# Nanobody design review: a bacterial DUF4286 family protein

Target, a bacterial DUF4286 family protein: MIIYEVNLTVNNSVAEQYEKWLTDHIREMLSFEGFISADWYEVEGSESNKSVWSIHYRLKNRESLENYFREHAQRMRQEGLRRFAGKFSAHRRILLQKENLAAEA

Starting nanobody, numbered sequentially along the chain: QVQLVQSGGGLVQAGGSLRLSCAASVRDVIFGIMGWYRQAPGKQRELVADIHRSGSTHYADSGKGRFTISRDNAKNTVYLQMNRLKPEDTAVYYCHAILYDPYGDSAWGQGTQVTVSS

Here is the predicted structure of the unmutated complex.
Amino acid sequence: MIIYEVNLTVNNSVAEQYEKWLTDHIREMLSFEGFISADWYEVEGSESNKSVWSIHYRLKNRESLENYFREHAQRMRQEGLRRFAGKFSAHRRILLQKENLAAEA
Amino acid sequence: QVQLVQSGGGLVQAGGSLRLSCAASVRDVIFGIMGWYRQAPGKQRELVADIHRSGSTHYADSGKGRFTISRDNAKNTVYLQMNRLKPEDTAVYYCHAILYDPYGDSAWGQGTQVTVSS
């Protein structure tokens, strides 16, 4: 399993509009082959004028992520940039599950 | 770290032309999308034009028909030709580029002032 992590820092001046747009954006992301689900987190302790979110997309395998990169990523990144230039930033990571450690029943 | 260095800009009379350039400081990277944005005092930064590595272009209405974006992929350089300039084109112009990779790292240029006098 692979997590494609997208970390967003959004100026509060546009946060409400960004959140509405981001909901639809995430739904489109989930339409791509191999995207299983997305968890959307609010990050505590952000600056007073900023909202910080983390989106964890779960993908079936690395091939699915590479296909997204080739076929969709540039367009998807442009959509946010064209609407909100200068009002947000994004930082992305790829997380590879090392282990799944669970509490014993 | 990718750095974008802008050149061009300055003061021009209405009806004049300017050509903006923006080049990456490093060579061995591929940009998927390069583009130009502008910000006038008291206004939000707005798209002017962008161009995909395939050559496909998109223009904002404000400069459509007057502005032409182009790129040189071998030099990692994007250009904006601005013709028939108007006082309302006065702004700081920023280039932006997005790496062609899964991380989508991007960078802004330092900005260049364009001033169009009537």

All structures and effects on binding described here were computed, and none was measured.

## G32W

Replacing Gly32 in CDR1 with tryptophan was predicted to be harmful relative to the starting nanobody, which served as the first reference. The glycine had only grazed target Gln74, and with tryptophan there the nanobody could not be placed reliably on the target. The indole may have lacked room, or the loop may have needed glycine's backbone freedom. The swap was dropped.

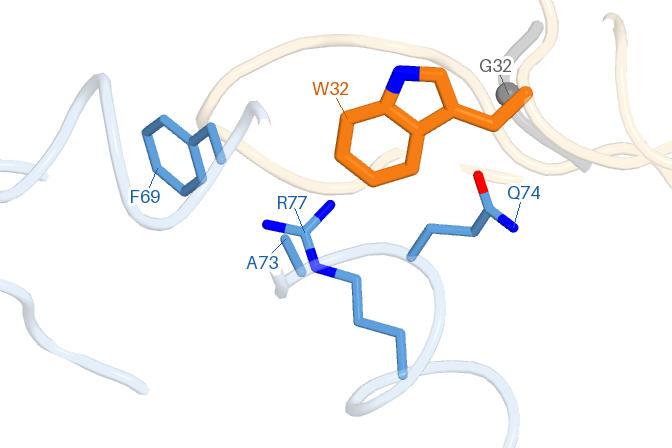
G32W is shown with target Phe69, Ala73, Gln74 and Arg77, with the old side chain in gray, the new one in orange and the target's residues in blue. These views use one predicted model apiece and draw its polar contacts as dashes; only those that persist from model to model count as bonds in the text.

## G32S, L99N, P102K and G104D

Combining G32S in CDR1 with L99N, P102K and G104D in CDR3 was predicted to be harmful, and the reference stood. The three CDR3 residues had made backbone hydrogen bonds: Leu99 to target Gln74, Pro102 to target Tyr4 and Arg77, and Gly104 to target Arg92. The new design had no dependable binding geometry. Replacing a proline and two glycines may have reshaped the loops, though no single swap could be blamed.

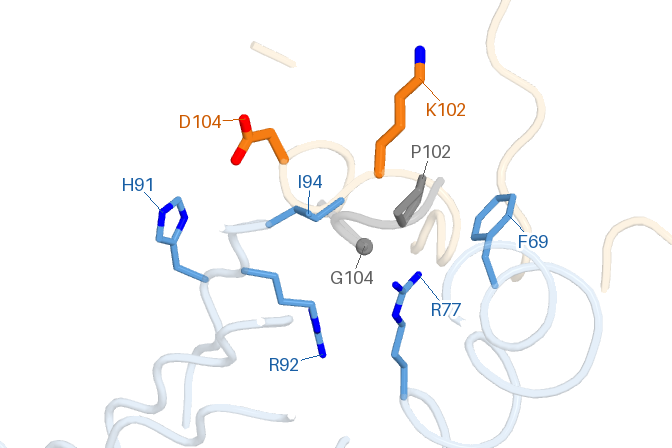
P102K and G104D are overlaid on the reference pose beside target Phe69, Arg77, His91, Arg92 and Ile94.

## G32K

G32K was predicted to be harmful and was discarded. Glycine's faint contact with target Gln74 again gave way to an uncertain complex. Since a flexible, charged side chain fared like a rigid aromatic one, the likely problem was added bulk or the loss of glycine itself.

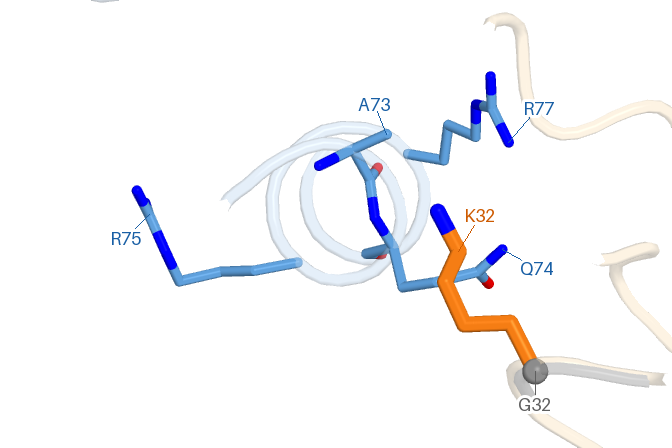
G32K is overlaid on the reference pose beside target Ala73, Gln74, Arg75 and Arg77.

## F31V

The CDR1 swap F31V was predicted to be very helpful, and this design became the reference. Neither phenylalanine nor valine made a lasting contact with the target, so the effect appeared indirect. In CDR3, Ile98 gained a backbone hydrogen bond to target Gln74 and settled against target Gln78 and Leu81, while Tyr100 lost contact with target Phe69. The smaller side chain may have allowed the neighboring loops to seat differently.

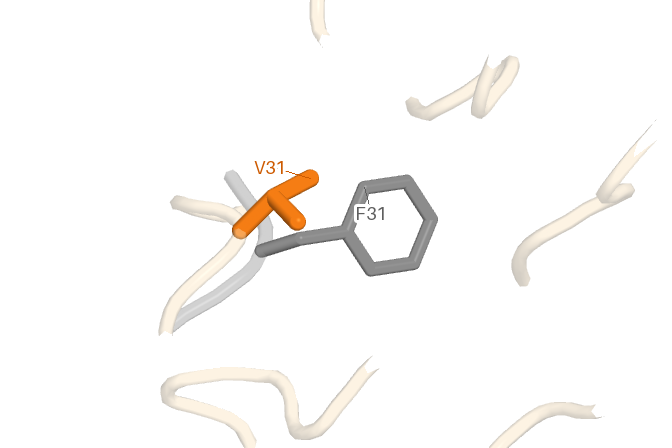
F31V is shown with no target residue near enough to be drawn.

## Y103F

Y103F, in CDR3, was predicted to be very harmful, so tyrosine stayed. Tyr103 had rested against target Ile94 and shared a backbone-to-backbone hydrogen bond with target Arg92, both on a strand. Removing just the hydroxyl left the nanobody without a reliable placement. The contacts did not explain so large an effect, since that hydrogen bond did not involve the hydroxyl.

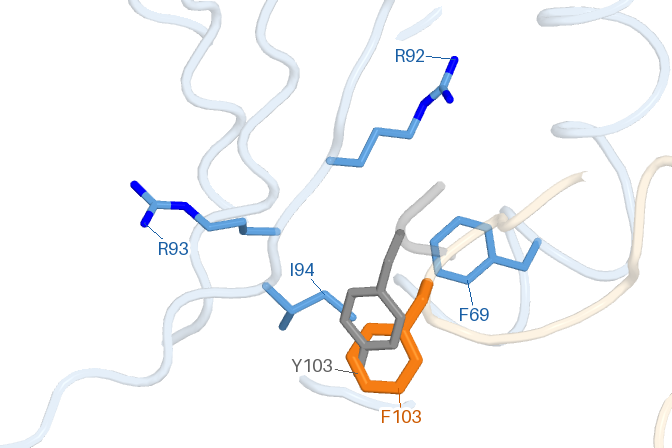
Y103F is shown with target Phe69, Arg92, Arg93 and Ile94.

## I33T

Changing CDR1 Ile33 to threonine was predicted to be helpful, and the swap joined F31V in the reference. Isoleucine had lain against target Gln74 and Gln78, with a backbone hydrogen bond to the former. Threonine gave up that packing, kept the backbone bond and added a side-chain hydrogen bond to the same glutamine. A small hydroxyl-bearing residue plausibly suited this polar stretch of helix, even though binder Ile98 lost its backbone bond to target Gln74.

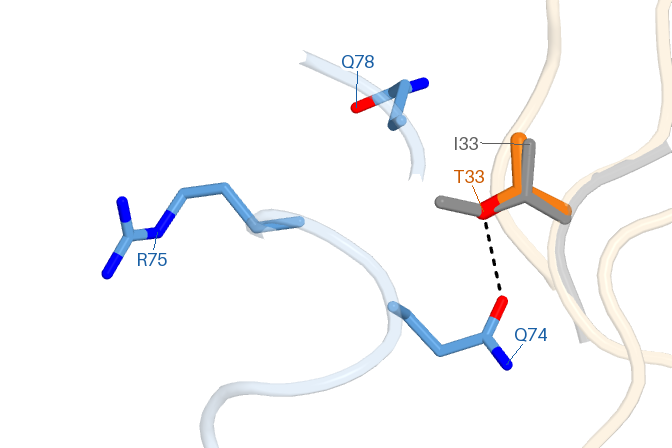
I33T is shown with target Gln74, Arg75 and Gln78.

## Y100Q

The CDR3 swap Y100Q was predicted to be strongly harmful and was set aside. Glutamine lay against target Gln74 as tyrosine had, but contacts shifted further along the loop. Binder Tyr103 lost its backbone pairing with target Arg92, and binder Asp105 lost its contact with target Ser89 and its hydrogen bond to the target's Ala90 backbone. These losses apparently outweighed the gains, which included a backbone bond from binder Pro102 to target Arg77.

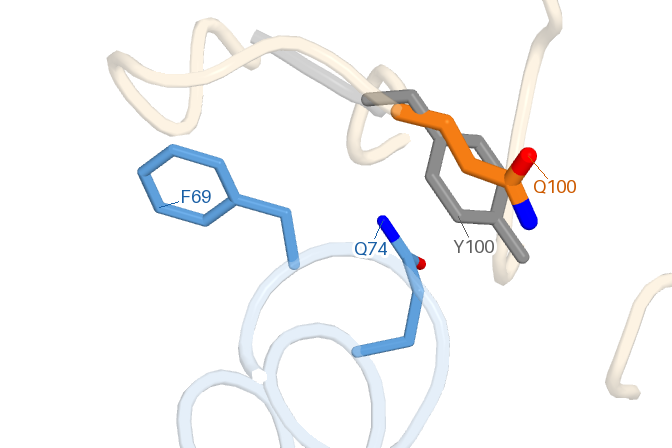
Y100Q is shown with target Phe69 and Gln74.

## D50Y, H58Y, H96Y and D105L

Together, D50Y, H58Y, H96Y and D105L were predicted to be very harmful, and none was kept. In CDR2, Asp50 had formed a hydrogen bond to target Gln78 and a salt bridge with target Arg82, which binder His58 also touched. In CDR3, His96 had met target Leu81, and Asp105 had bonded to the backbone of target Ala90. No trustworthy complex emerged after the swaps. Losing both carboxylates and crowding the interface with tyrosines were plausible causes that this design could not separate.

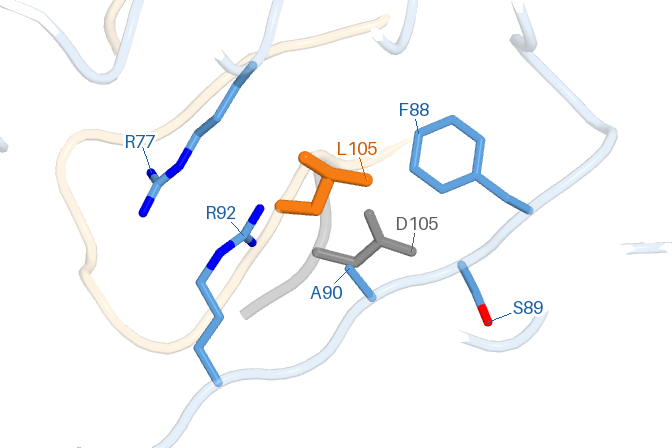
D105L is shown with target Arg77, Phe88, Ser89, Ala90 and Arg92.

## G104Y

Tyrosine in place of CDR3 Gly104 was predicted to be very harmful, leaving the reference unchanged. The glycine had made a backbone hydrogen bond to target Arg92, whereas the variant could not be positioned with any certainty. A large ring probably disfavored the loop shape that glycine allowed beside the target's strand.

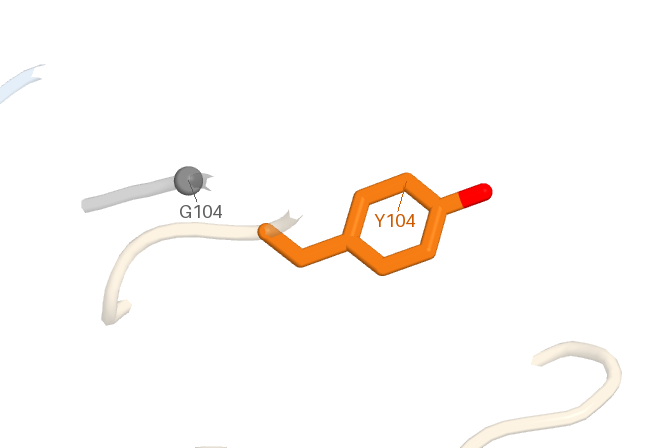
G104Y is shown with no target residue within drawing range.

## H52Y

On its own, the CDR2 swap H52Y was predicted to be harmful and was not adopted. His52 had no persistent target contact, while tyrosine reached target Arg75 and hydrogen-bonded to target Arg82. Binder Thr33 and Asp50 also gained packing against target Gln78. However, framework Arg45 lost touch with target Ala85, and binder Asp105 no longer nestled against target Ser89 and Ala90. In this background, a closer fit along the helix may have come at the expense of the fit beyond it.

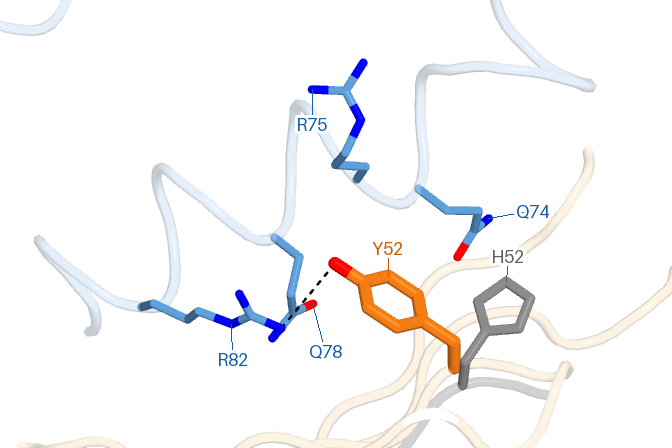
H52Y is shown with target Gln74, Arg75, Gln78 and Arg82.

## H96Q

H96Q, at the base of CDR3, was predicted to be harmful, so histidine was retained. Its ring had rested on target Leu81, whereas glutamine only brushed that residue and target Gln78. Framework Trp108 also lost contact with the leucine, although binder Ser106 gained it. The flat imidazole probably covered this hydrophobic spot better than a flexible amide could.

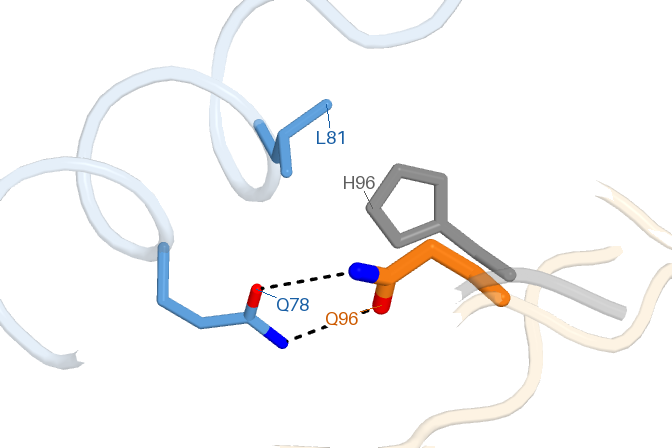
H96Q is shown with target Gln78 and Leu81.

## H52Y, I98F, Y100Q and D105R

The combination of H52Y, I98F, Y100Q and D105R was predicted to be helpful, and all four swaps entered the reference. Unlike histidine, Tyr52 lay against target Gln74 and Arg75 and hydrogen-bonded to target Arg82. Phe98 kept isoleucine's contacts with target Arg77, Gln78 and Leu81 but not with target Gln74, which Gln100 touched as tyrosine had. Arg105 gave up aspartate's contacts with target Ser89 and Ala90 and found no stable partner.

Elsewhere, framework Gln44 gained a hydrogen bond to target Lys87, and binder Thr33 and Asp50 closed against target Gln78. Target Arg92 lost its bond with binder Gly104 and its backbone-to-backbone pairing with binder Tyr103. H52Y and Y100Q had each been unfavorable alone, so their effects either depended on context or were outweighed by the accompanying swaps.

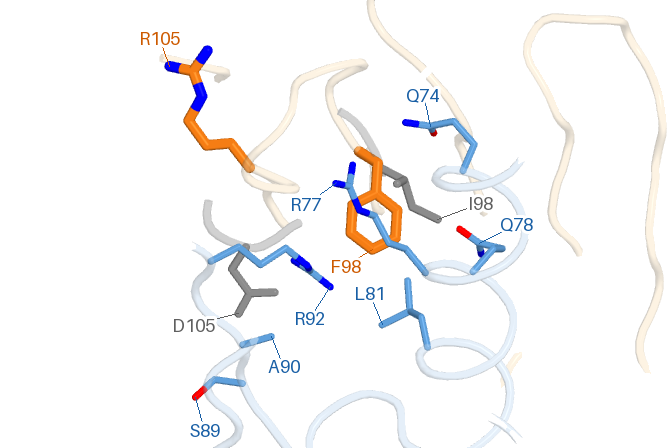
I98F and D105R are shown with target Gln74, Arg77, Gln78, Leu81, Ser89, Ala90 and Arg92.

## F98I

Returning Phe98 to isoleucine was predicted to be strongly harmful, and phenylalanine stayed. The ring had spanned target Arg77, Gln78 and Leu81, while isoleucine now reached only the arginine. This reversal isolated one of the preceding swaps and showed that Phe98 mattered in the new background, probably because its broad face covered adjacent turns of the helix. Isoleucine had reached all of those residues in an earlier reference, so its fit seemed to depend on its neighbors.

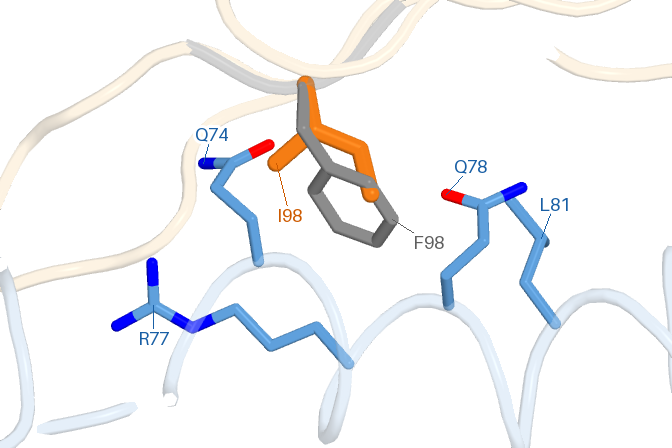
F98I is shown with target Gln74, Arg77, Gln78 and Leu81.

## G104W

G104W was predicted to be very harmful and was rejected. Gly104 now only skimmed target Arg77 and Arg92. Tryptophan hydrogen-bonded to the backbone of target Phe69, leaned on target Gln74 and made a backbone bond to target Arg77. Meanwhile, binder Leu99 and Asp101 lost their backbone bonds to target Gln74 and Arg77, respectively, and binder Tyr52 left target Arg75. As with tyrosine at this position, bulk seemed to disturb the loop, and the new contacts did not make up for it.

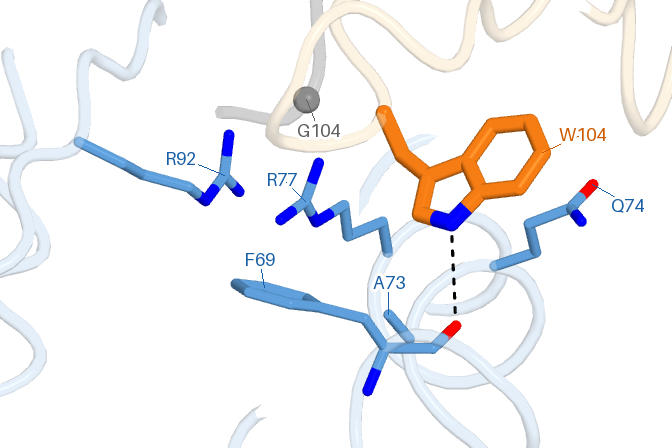
G104W is shown with target Phe69, Ala73, Gln74, Arg77 and Arg92.

## T33L, H96D, F98D and G104D

The design carrying T33L, H96D, F98D and G104D was predicted to be very harmful, and the reference held. It removed the threonine hydroxyl that bonded to target Gln74, two rings that covered target Leu81, and the glycine near target Arg77 and Arg92. No credible binding arrangement remained. Despite the nearby target arginines, placing carboxylates against a leucine was probably costly, although the individual effects were not resolved.

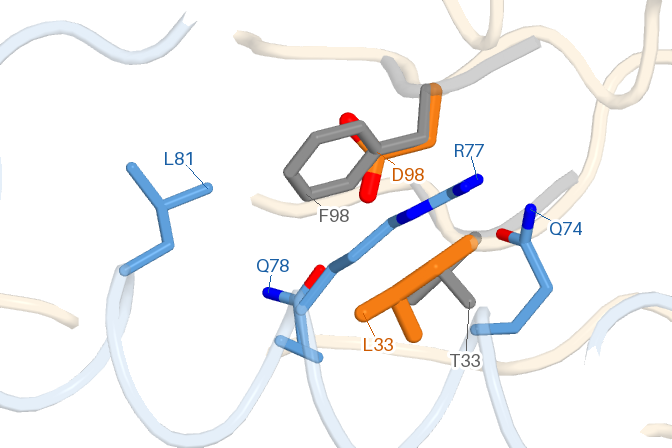
F98D and T33L are overlaid on the reference pose beside target Gln74, Arg77, Gln78 and Leu81.

## Y103R

Arginine in place of Tyr103 was predicted to be strongly harmful and was not carried forward. Tyrosine had lain against target Ile94 and still made a backbone hydrogen bond to target Arg92. Arginine made only glancing contact with target Arg77 and Arg92, and the hydrogen bonds from binder Gln44 to target Lys87 and from binder Pro102 to target Tyr4 disappeared. Charge repulsion may have contributed, but the earlier result with neutral phenylalanine suggested a more specific preference for tyrosine.

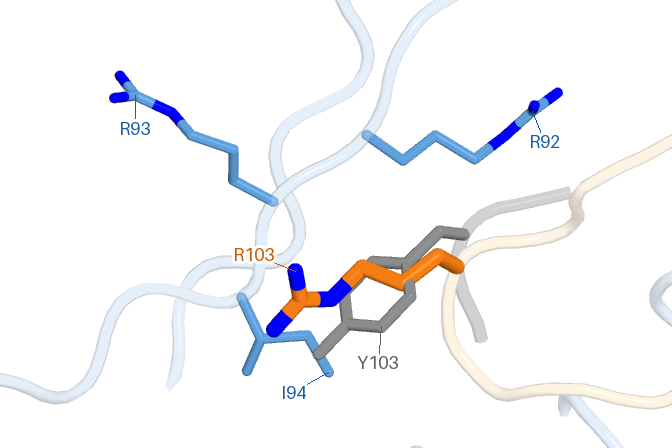
Y103R is shown with target Arg92, Arg93 and Ile94.

## T33I, Y52H, H58Y and S106D

Making T33I, Y52H, H58Y and S106D at once was predicted to be very harmful, so the reference remained. Ile33 touched target Gln74 and Gln78 but lacked threonine's side-chain hydrogen bond, and His52 lost tyrosine's contacts with target Gln74, Arg75 and Arg82. Tyr58 met target Arg82 as histidine had, and position 106 had no consistent contact before or after. Binder Gln44 and Tyr103 also lost their bonds to target Lys87 and Arg92, respectively. The thinner hydrogen bonding offered a likely explanation without singling out one swap.

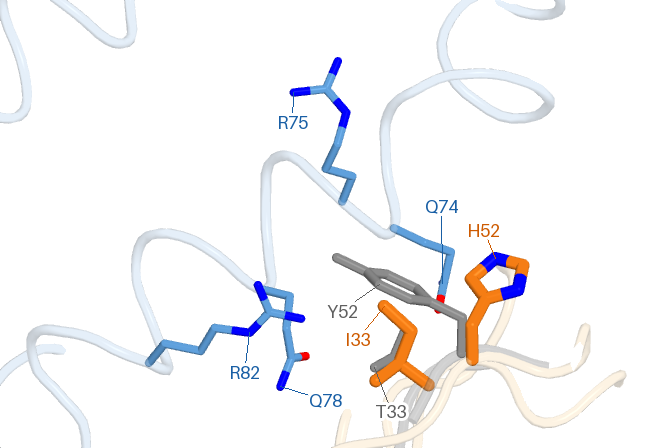
T33I and Y52H are shown with target Gln74, Arg75, Gln78 and Arg82.

## F31V, I33T, H52Y, I98F, Y100Q and D105R together

The best design overall carried these six swaps. It was predicted to bind far better than the starting nanobody, and its interface was modelled with confidence.

Final nanobody: QVQLVQSGGGLVQAGGSLRLSCAASVRDVIVGTMGWYRQAPGKQRELVADIYRSGSTHYADSGKGRFTISRDNAKNTVYLQMNRLKPEDTAVYYCHAFLQDPYGRSAWGQGTQVTVSS

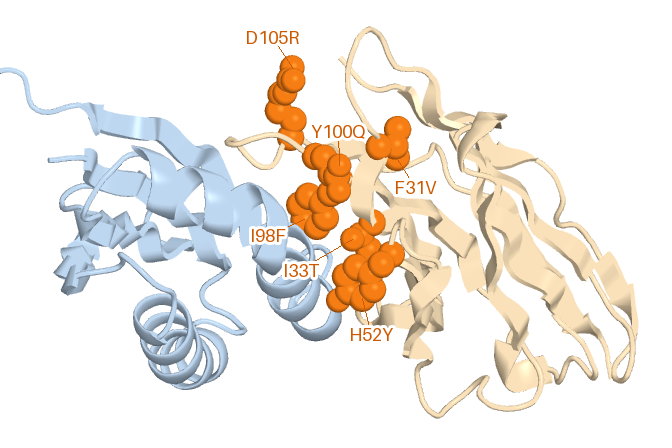
The whole final complex is shown with the target in pale blue, the binder in pale orange and the side chains that differ from the start as orange spheres.

## What the predictions favored

The predictions favored a binder that matched both the polar and the hydrophobic parts of the target helix spanning Gln74 to Arg82. On the polar side, this meant a small hydroxyl-bearing residue at binder position 33 for target Gln74. Binder Asp50 paired with target Gln78 and Arg82, although it was never changed alone. Around target Leu81, the preference was for rings, with binder His96 and Phe98 supported by framework Tyr37 and Trp108.

CDR3 held on largely through backbone hydrogen bonds, from Leu99, Asp101, Pro102 and Tyr103 to target Gln74, Arg77, Tyr4 and Arg92. The favored loop kept tyrosine at 103 against target Ile94, followed by glycine at 104. In CDR1, valine was preferred to phenylalanine at 31 despite having no steady contact with the target. Binder Tyr52, Gln100 and Arg105 were supported only as a set with Phe98.

The predictions argued against bulky residues at binder positions 32 and 104, against even a conservative replacement of Tyr103, and against removing the rings over target Leu81. New contacts at a swapped residue were a poor guide to predicted binding when established ones were lost elsewhere.